# Designing a minibinder against ribosomal protein bL21

The binder covered a patch of strands and loops on bL21, a protein of the bacterial large ribosomal subunit. This surface mixed aliphatic side chains with polar and charged groups.

Target sequence: MYAIVEAGGKQHKVEVGQRVLVERIWPEAEAGTQVTFDRVLLVRTDQAVRLGNPTVAGATVKATVLRPLRGEKVIVFKKKRRKQYRRTKGHRQNLFEVRIDAIEA

Starting binder: GEEEDEKLEEQAENALMVMNIMIREGGKGYGKEDFKEIRKKANKIMNSLSKRIKKKGNKRLESLFRELKKTLKKLEKMFSQ

Predicted starting complex, target first:
Amino acid sequence: MYAIVEAGGKQHKVEVGQRVLVERIWPEAEAGTQVTFDRVLLVRTDQAVRLGNPTVAGATVKATVLRPLRGEKVIVFKKKRRKQYRRTKGHRQNLFEVRIDAIEA
Amino acid sequence: GEEEDEKLEEQAENALMVMNIMIREGGKGYGKEDFKEIRKKANKIMNSLSKRIKKKGNKRLESLFRELKKTLKKLEKMFSQ
């Protein structure tokens, strides 16, 4: 059983028990907080496959925030056109590591 | 109306996102039933796009149609025998 969810403009394939890095889309959340992904694009169960139109109606994915994460961002000030920086993949984002607790469909 | 166009655009964009995720993963962890359901939905969206494009030219809808068709062809090759 798996789902594809959208969070922070990114899509994640998730399964129960999996740990996933996602953007911080829950402003009040901290370690231990239970959170919900409400934009579920696809759900695959043992019995059925459901593709969203645009989301799967009545589907949610429940997760627990394990810890906040922070990446180091290497940026050119007000200019974004530095090819060398793009090749180094030096992107920083404010993320959560979450554990997927349930896929409810 | 314009609200119907926006919903159709959102549907097309969501289908593209799902298909691109499957392509990015190399089809790993996806079955032929997953592909069949996505193909069915994508074809419905493309038919709806085609009808709207014929009634009134719209470059955004045309771009989405081309992307859906191209992306679906890639996905078909991935899941074909």

Binder helix 1 lay against target I4, Q11, L42, L51, N53 and P54. The following loop met target Y2 and K13, and helix 2 reached target Y2, L42, R44, V49 and L51.

All structures and binding outcomes here came from prediction, and none from measurement. Each design was made from, and compared with, the best so far, called the incumbent. Residues belong to the binder unless marked as the target's.

## Design 1

M17I in helix 1, with E33L and D34Q in helix 2, sharply reduced predicted binding. M17 had rested on target Q11, while E33 only grazed target R44. D34 had hydrogen-bonded to target Y2 and formed a salt bridge with R44, which neutral glutamine cannot do. No reliable pose emerged, so that explanation remained tentative.

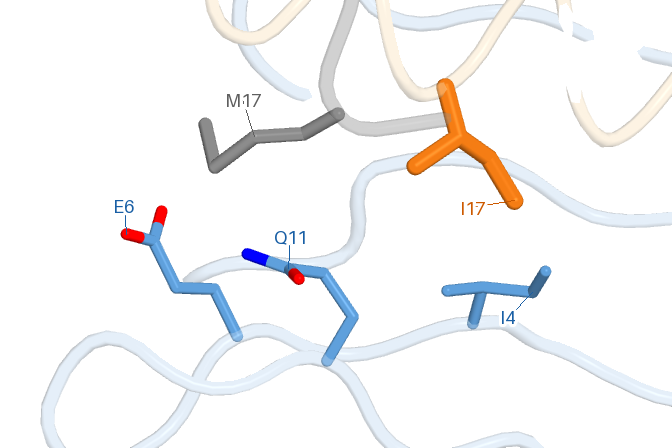
M17I near target I4, E6 and Q11, with the old side chain gray, the new one orange and target residues blue. In every panel, a dashed line is a polar contact in that particular model; the discussion ignores those that don't recur across predictions.

## Design 2

Q11K and V18G in helix 1, plus E37I in helix 2, gave much lower predicted affinity. The original residues had touched target N53, L42/L51 and V49, respectively. Glycine removes a hydrophobic side chain and destabilizes helices, making V18G a plausible culprit, though the variant could not be placed confidently.

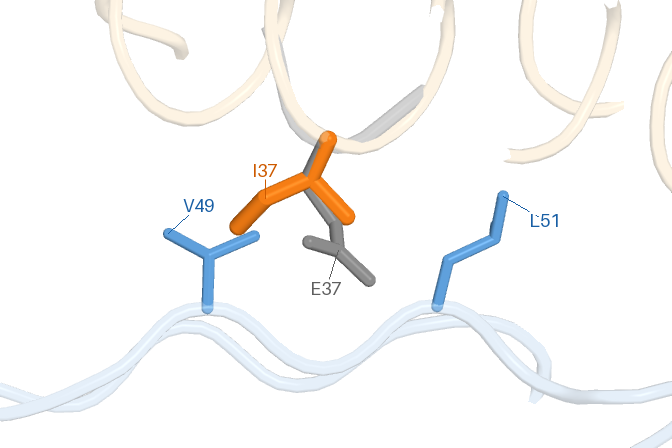
E37I beside target V49 and L51, with the variant laid onto the earlier pose.

## Design 3

The predicted effect of K36E, I38A and K41Q, all in helix 2, was negative. K36 had no stable contact, but I38 had leaned on target L42 and K41 on target L51. Shorter side chains may have covered these leucines less well, although the pose was too uncertain to tell.

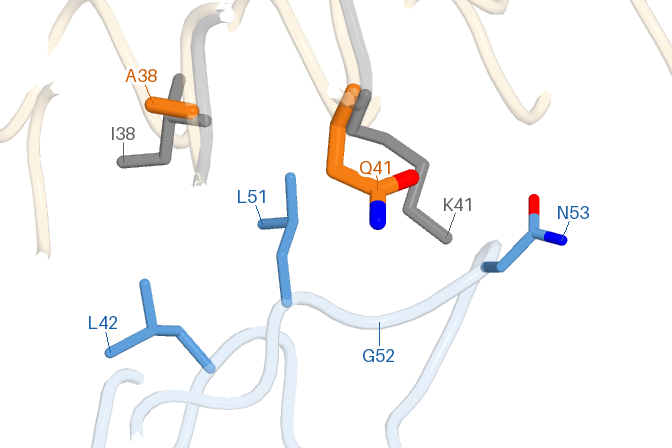
K41Q and I38A near target L42 and L51, with the variant superposed on the earlier pose.

## Design 4

I21L in helix 1 improved predicted binding, and this design became the incumbent. Leucine met target I4 and Q11, just as isoleucine had, so the contacts did not explain the gain. Leucine branches farther from the backbone and favors helices, which may have helped it fit.

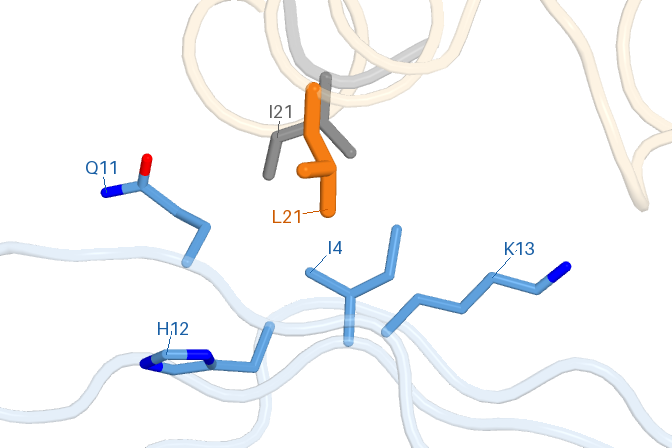
I21L with target I4, Q11, H12 and K13.

## Design 5

With Y30F in the loop, predicted binding was unchanged, and the incumbent stayed. The ring still lay against target Y2 and K13 and now also reached I4. The tyrosine hydroxyl therefore seemed dispensable.

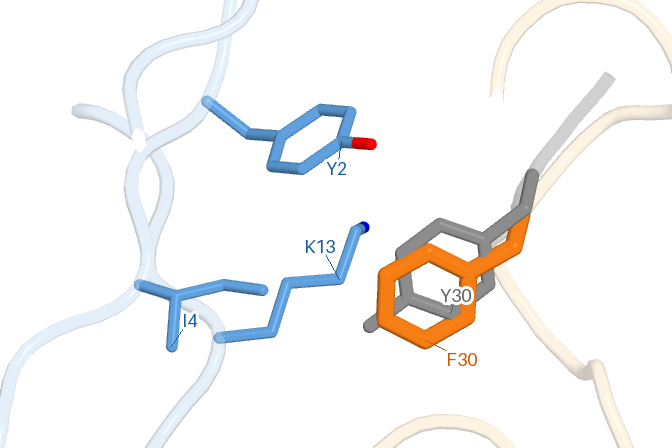
Y30F among target Y2, I4 and K13.

## Design 6

E25A in helix 1, combined with D34A and E37Q in helix 2, was expected to reduce affinity greatly. E25 had only brushed target K13, and E37 had touched target V49. Alanine could reproduce neither of D34's polar links to target Y2 and R44, a likely cost, though no dependable pose was available to check.

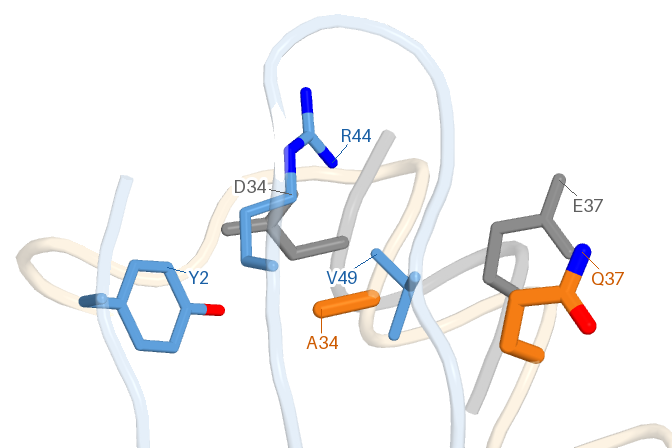
D34A and E37Q near target Y2, R44 and V49.

## Design 7

N14I, L21T and E25K, all in helix 1, had a strongly negative predicted effect and left the pose unresolved. N14 had hydrogen-bonded to the backbone of target G52 and P54, which an isoleucine side chain cannot do. Threonine offered less nonpolar surface for target I4 and Q11, and K25 put a positive charge near target K13. Any of these could have contributed.

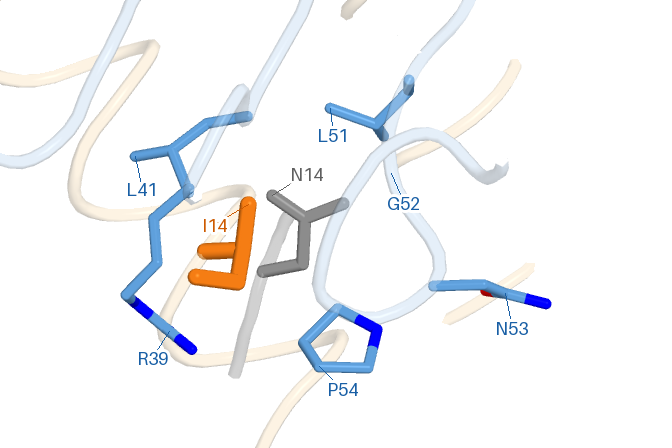
N14I near target L41, G52 and P54.

## Design 8

Predicted affinity was lower with Q11M in helix 1, Y30F in the loop and K41L in helix 2. M11 still touched target N53, without glutamine's hydrogen bond, and L41 kept lysine's contact with target L51. Since Y30F alone had been neutral, suspicion fell on the other replacements, both of which exchanged polar ends for hydrophobic ones.

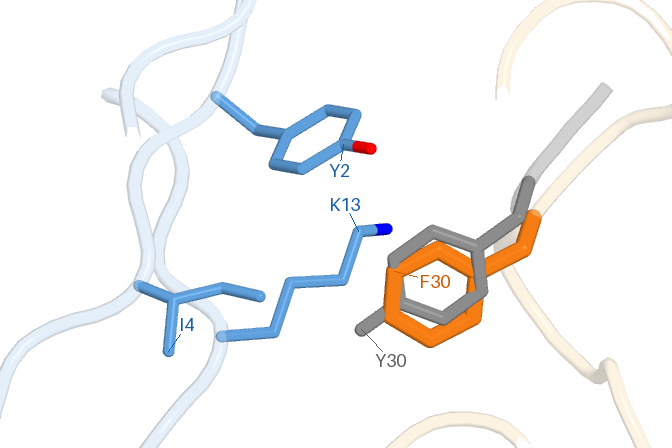
Y30F against target Y2, I4 and K13.

## Design 9

K32M in helix 2 made no appreciable difference to predicted binding and was not retained. Neither side chain engaged the target consistently, so the added hydrophobicity had no partner there.

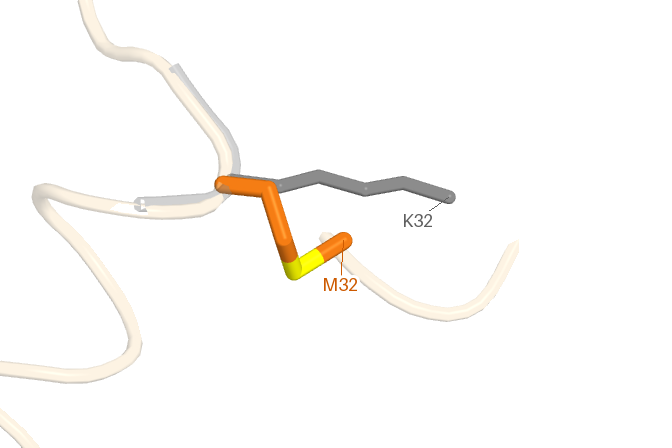
K32M, with no target residue close enough to draw.

## Design 10

D34M in helix 2 lowered predicted affinity drastically. Methionine settled against target L42 and V49, abandoning the hydrogen bond to Y2 and the salt bridge to R44. This single replacement suggested that nonpolar packing could not substitute for the carboxylate, consistent with designs 1 and 6.

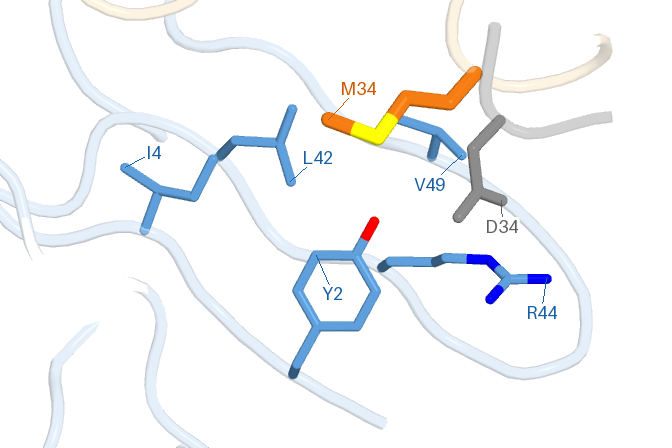
D34M amid target Y2, L42, R44 and V49.

## Design 11

L21V in helix 1, Y30W in the loop and K41Y in helix 2 greatly reduced predicted binding. The shorter V21 kept target I4 but lost target Q11. W30 left target Y2 and K13 for L42, while Y41 left target L51 and only skimmed N53 and P54. The bulky rings may have displaced the binder, but their effects were not separated from valine's.

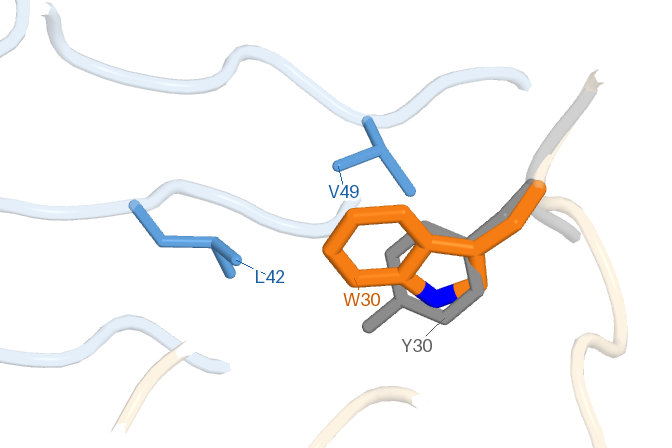
Y30W near target L42 and V49, with the old binder laid onto the new pose.

## Design 12

N14L and L21T in helix 1, with E37M in helix 2, were expected to reduce affinity. L14 lay against target L41, L51, G52 and P54 but lacked asparagine's hydrogen bonds. T21 lost target Q11, while M37 added target L51 to V49. The extra nonpolar contacts apparently did not offset the losses.

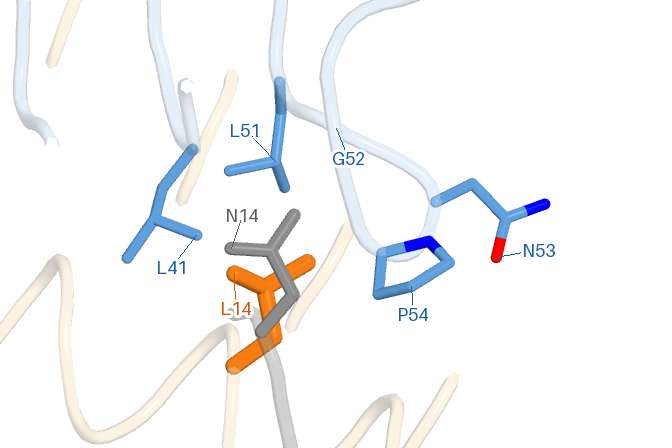
N14L beside target L41, L51, G52 and P54.

## Design 13

K36E in helix 2 left predicted affinity about the same, so the incumbent stood. Neither residue made a lasting target contact. This pointed to I38A or K41Q as the source of the loss in design 3.

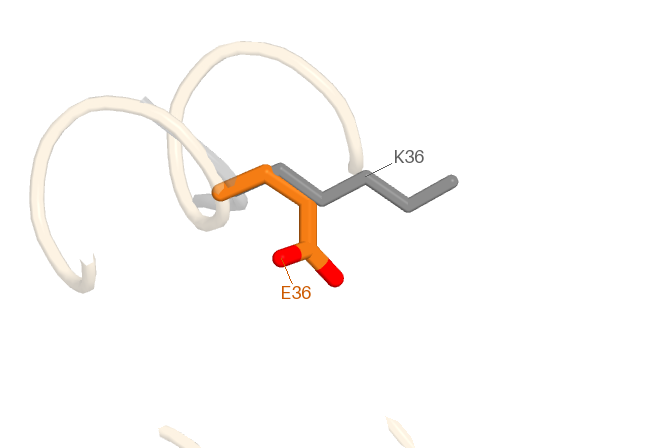
K36E, with no target residue within drawing range.

## Design 14

N14S in helix 1, with E37I and I38V in helix 2, gave much higher predicted affinity, and all were carried forward. Serine gave up the hydrogen bond to target G52 but kept the one to the P54 backbone. I37 covered target L51 as well as V49, a hydrophobic pair better suited to isoleucine than glutamate. V38 rested on target L51, which I38 had only grazed.

Elsewhere, M17 gained contact with target G9 and a backbone hydrogen bond to target Q11, and V18 reached target L41. Smaller side chains may have let the helices seat closer, but no replacement could be credited individually.

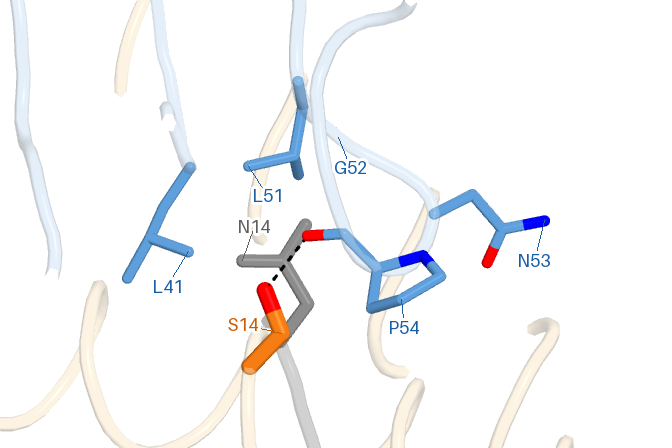
N14S near target L41, G52 and P54.

## Design 15

Predicted binding was reduced by Q11N and R24Q in helix 1 together with E33Q in helix 2. N11 touched target N53 without hydrogen-bonding to it, and Q33 lost a marginal contact with target R44. Q24 lost arginine's hydrogen bond to the backbone of target Q11, perhaps because glutamine was too short, though its share of the decline was unknown.

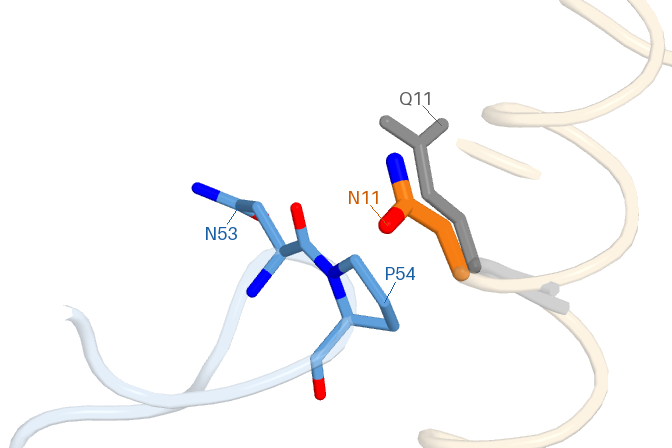
Q11N beside target N53 and P54.

## Design 16

The predicted effect of Q11K in helix 1 was neutral, and it was not adopted. Lysine stayed against target N53 without glutamine's hydrogen bond. That bond thus seemed unimportant, making its loss a weak explanation for designs 8 and 15.

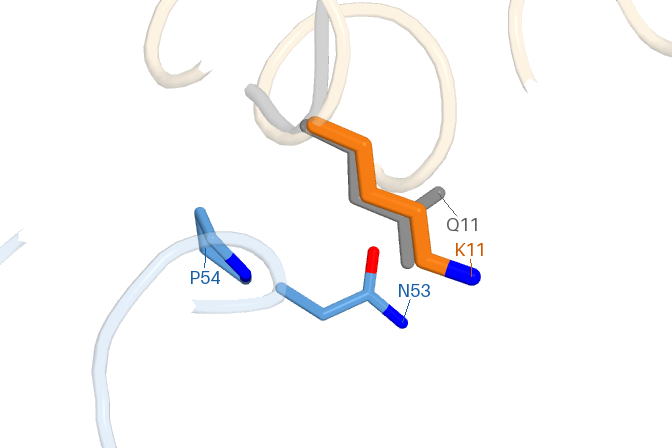
Q11K next to target N53 and P54.

## Design 17

E13R in helix 1, Y30F in the loop and K41R in helix 2 were expected to enhance affinity, giving a new incumbent. Position 13 had no regular contact before or after, and F30 again added target I4. R41 kept lysine's packing on target L51 and N53, while adding hydrogen bonds to the L51 and G52 backbone. Arginine's guanidinium suits backbone carbonyls, so K41R was a plausible contributor, although it was never tested alone.

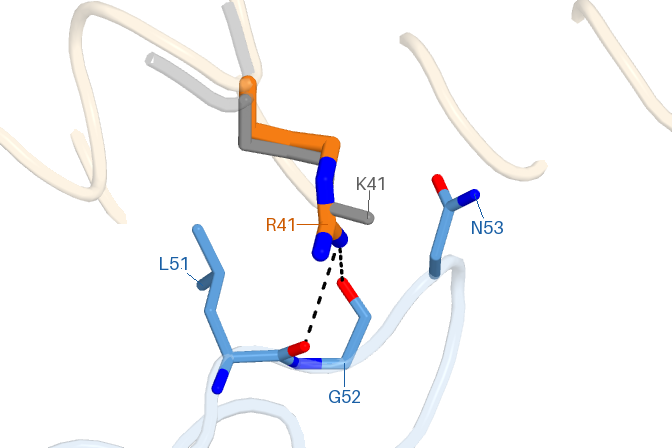
K41R with target L51, G52 and N53.

## Design 18

Predicted binding was essentially unchanged after E4I, Q11K and E25L in helix 1, and the incumbent remained. Position 4 stayed clear of the target, and K11 kept the contact with target N53. L25 newly touched target K13, without a net benefit.

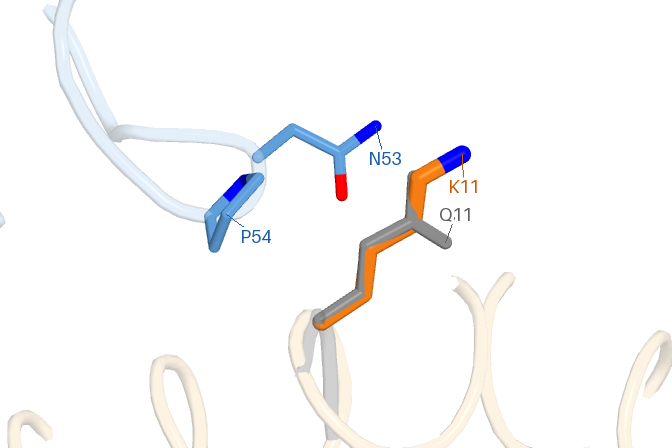
Q11K alongside target N53 and P54.

## Design 19

K36E in helix 2, now on the newer incumbent, had no notable predicted effect and was set aside. Position 36 again lay outside the interface, which probably explained its tolerance of a reversed charge.

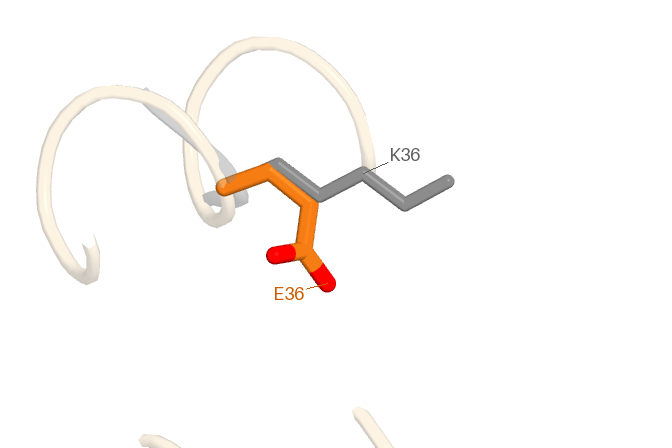
K36E, with no target residue near enough to show.

## What the predictions favored

Design 17 was best overall, carrying E13R, N14S, I21L, Y30F, E37I, I38V and K41R. Its interface was confidently modelled, and its predicted binding was far better than the starting binder's.

Final binder: GEEEDEKLEEQARSALMVMNLMIREGGKGFGKEDFKIVRKRANKIMNSLSKRIKKKGNKRLESLFRELKKTLKKLEKMFSQ

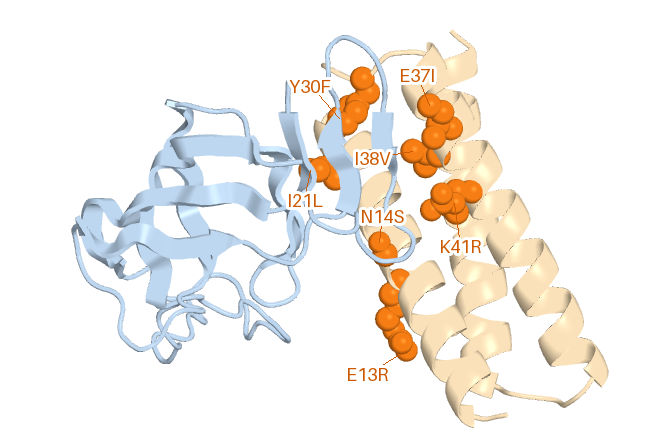
The final complex, with the target pale blue, the binder pale orange and side chains differing from the start as orange spheres.

The predictions favored nonpolar packing framed by specific polar contacts. Leucine suited position 21, over target I4 and Q11, and phenylalanine or tyrosine suited position 30, between target Y2 and K13. M17 and V18 covered target L41 and its surroundings, while I37 covered target V49 and L51.

Among polar residues, the clearest preference was for D34, facing target Y2 and R44. A small hydrogen-bonding residue at 14 and arginines at 24 and 41 engaged the target backbone, though that evidence came from combined replacements. Positions 32 and 36 tolerated the changes tried, and position 11 accepted lysine.

The predictions argued most firmly against removing the carboxylate at 34. More tentatively, they disfavored large hydrophobic residues at 14, glycine at 18, β-branched residues at 21, tryptophan at 30 and uncharged residues at 41.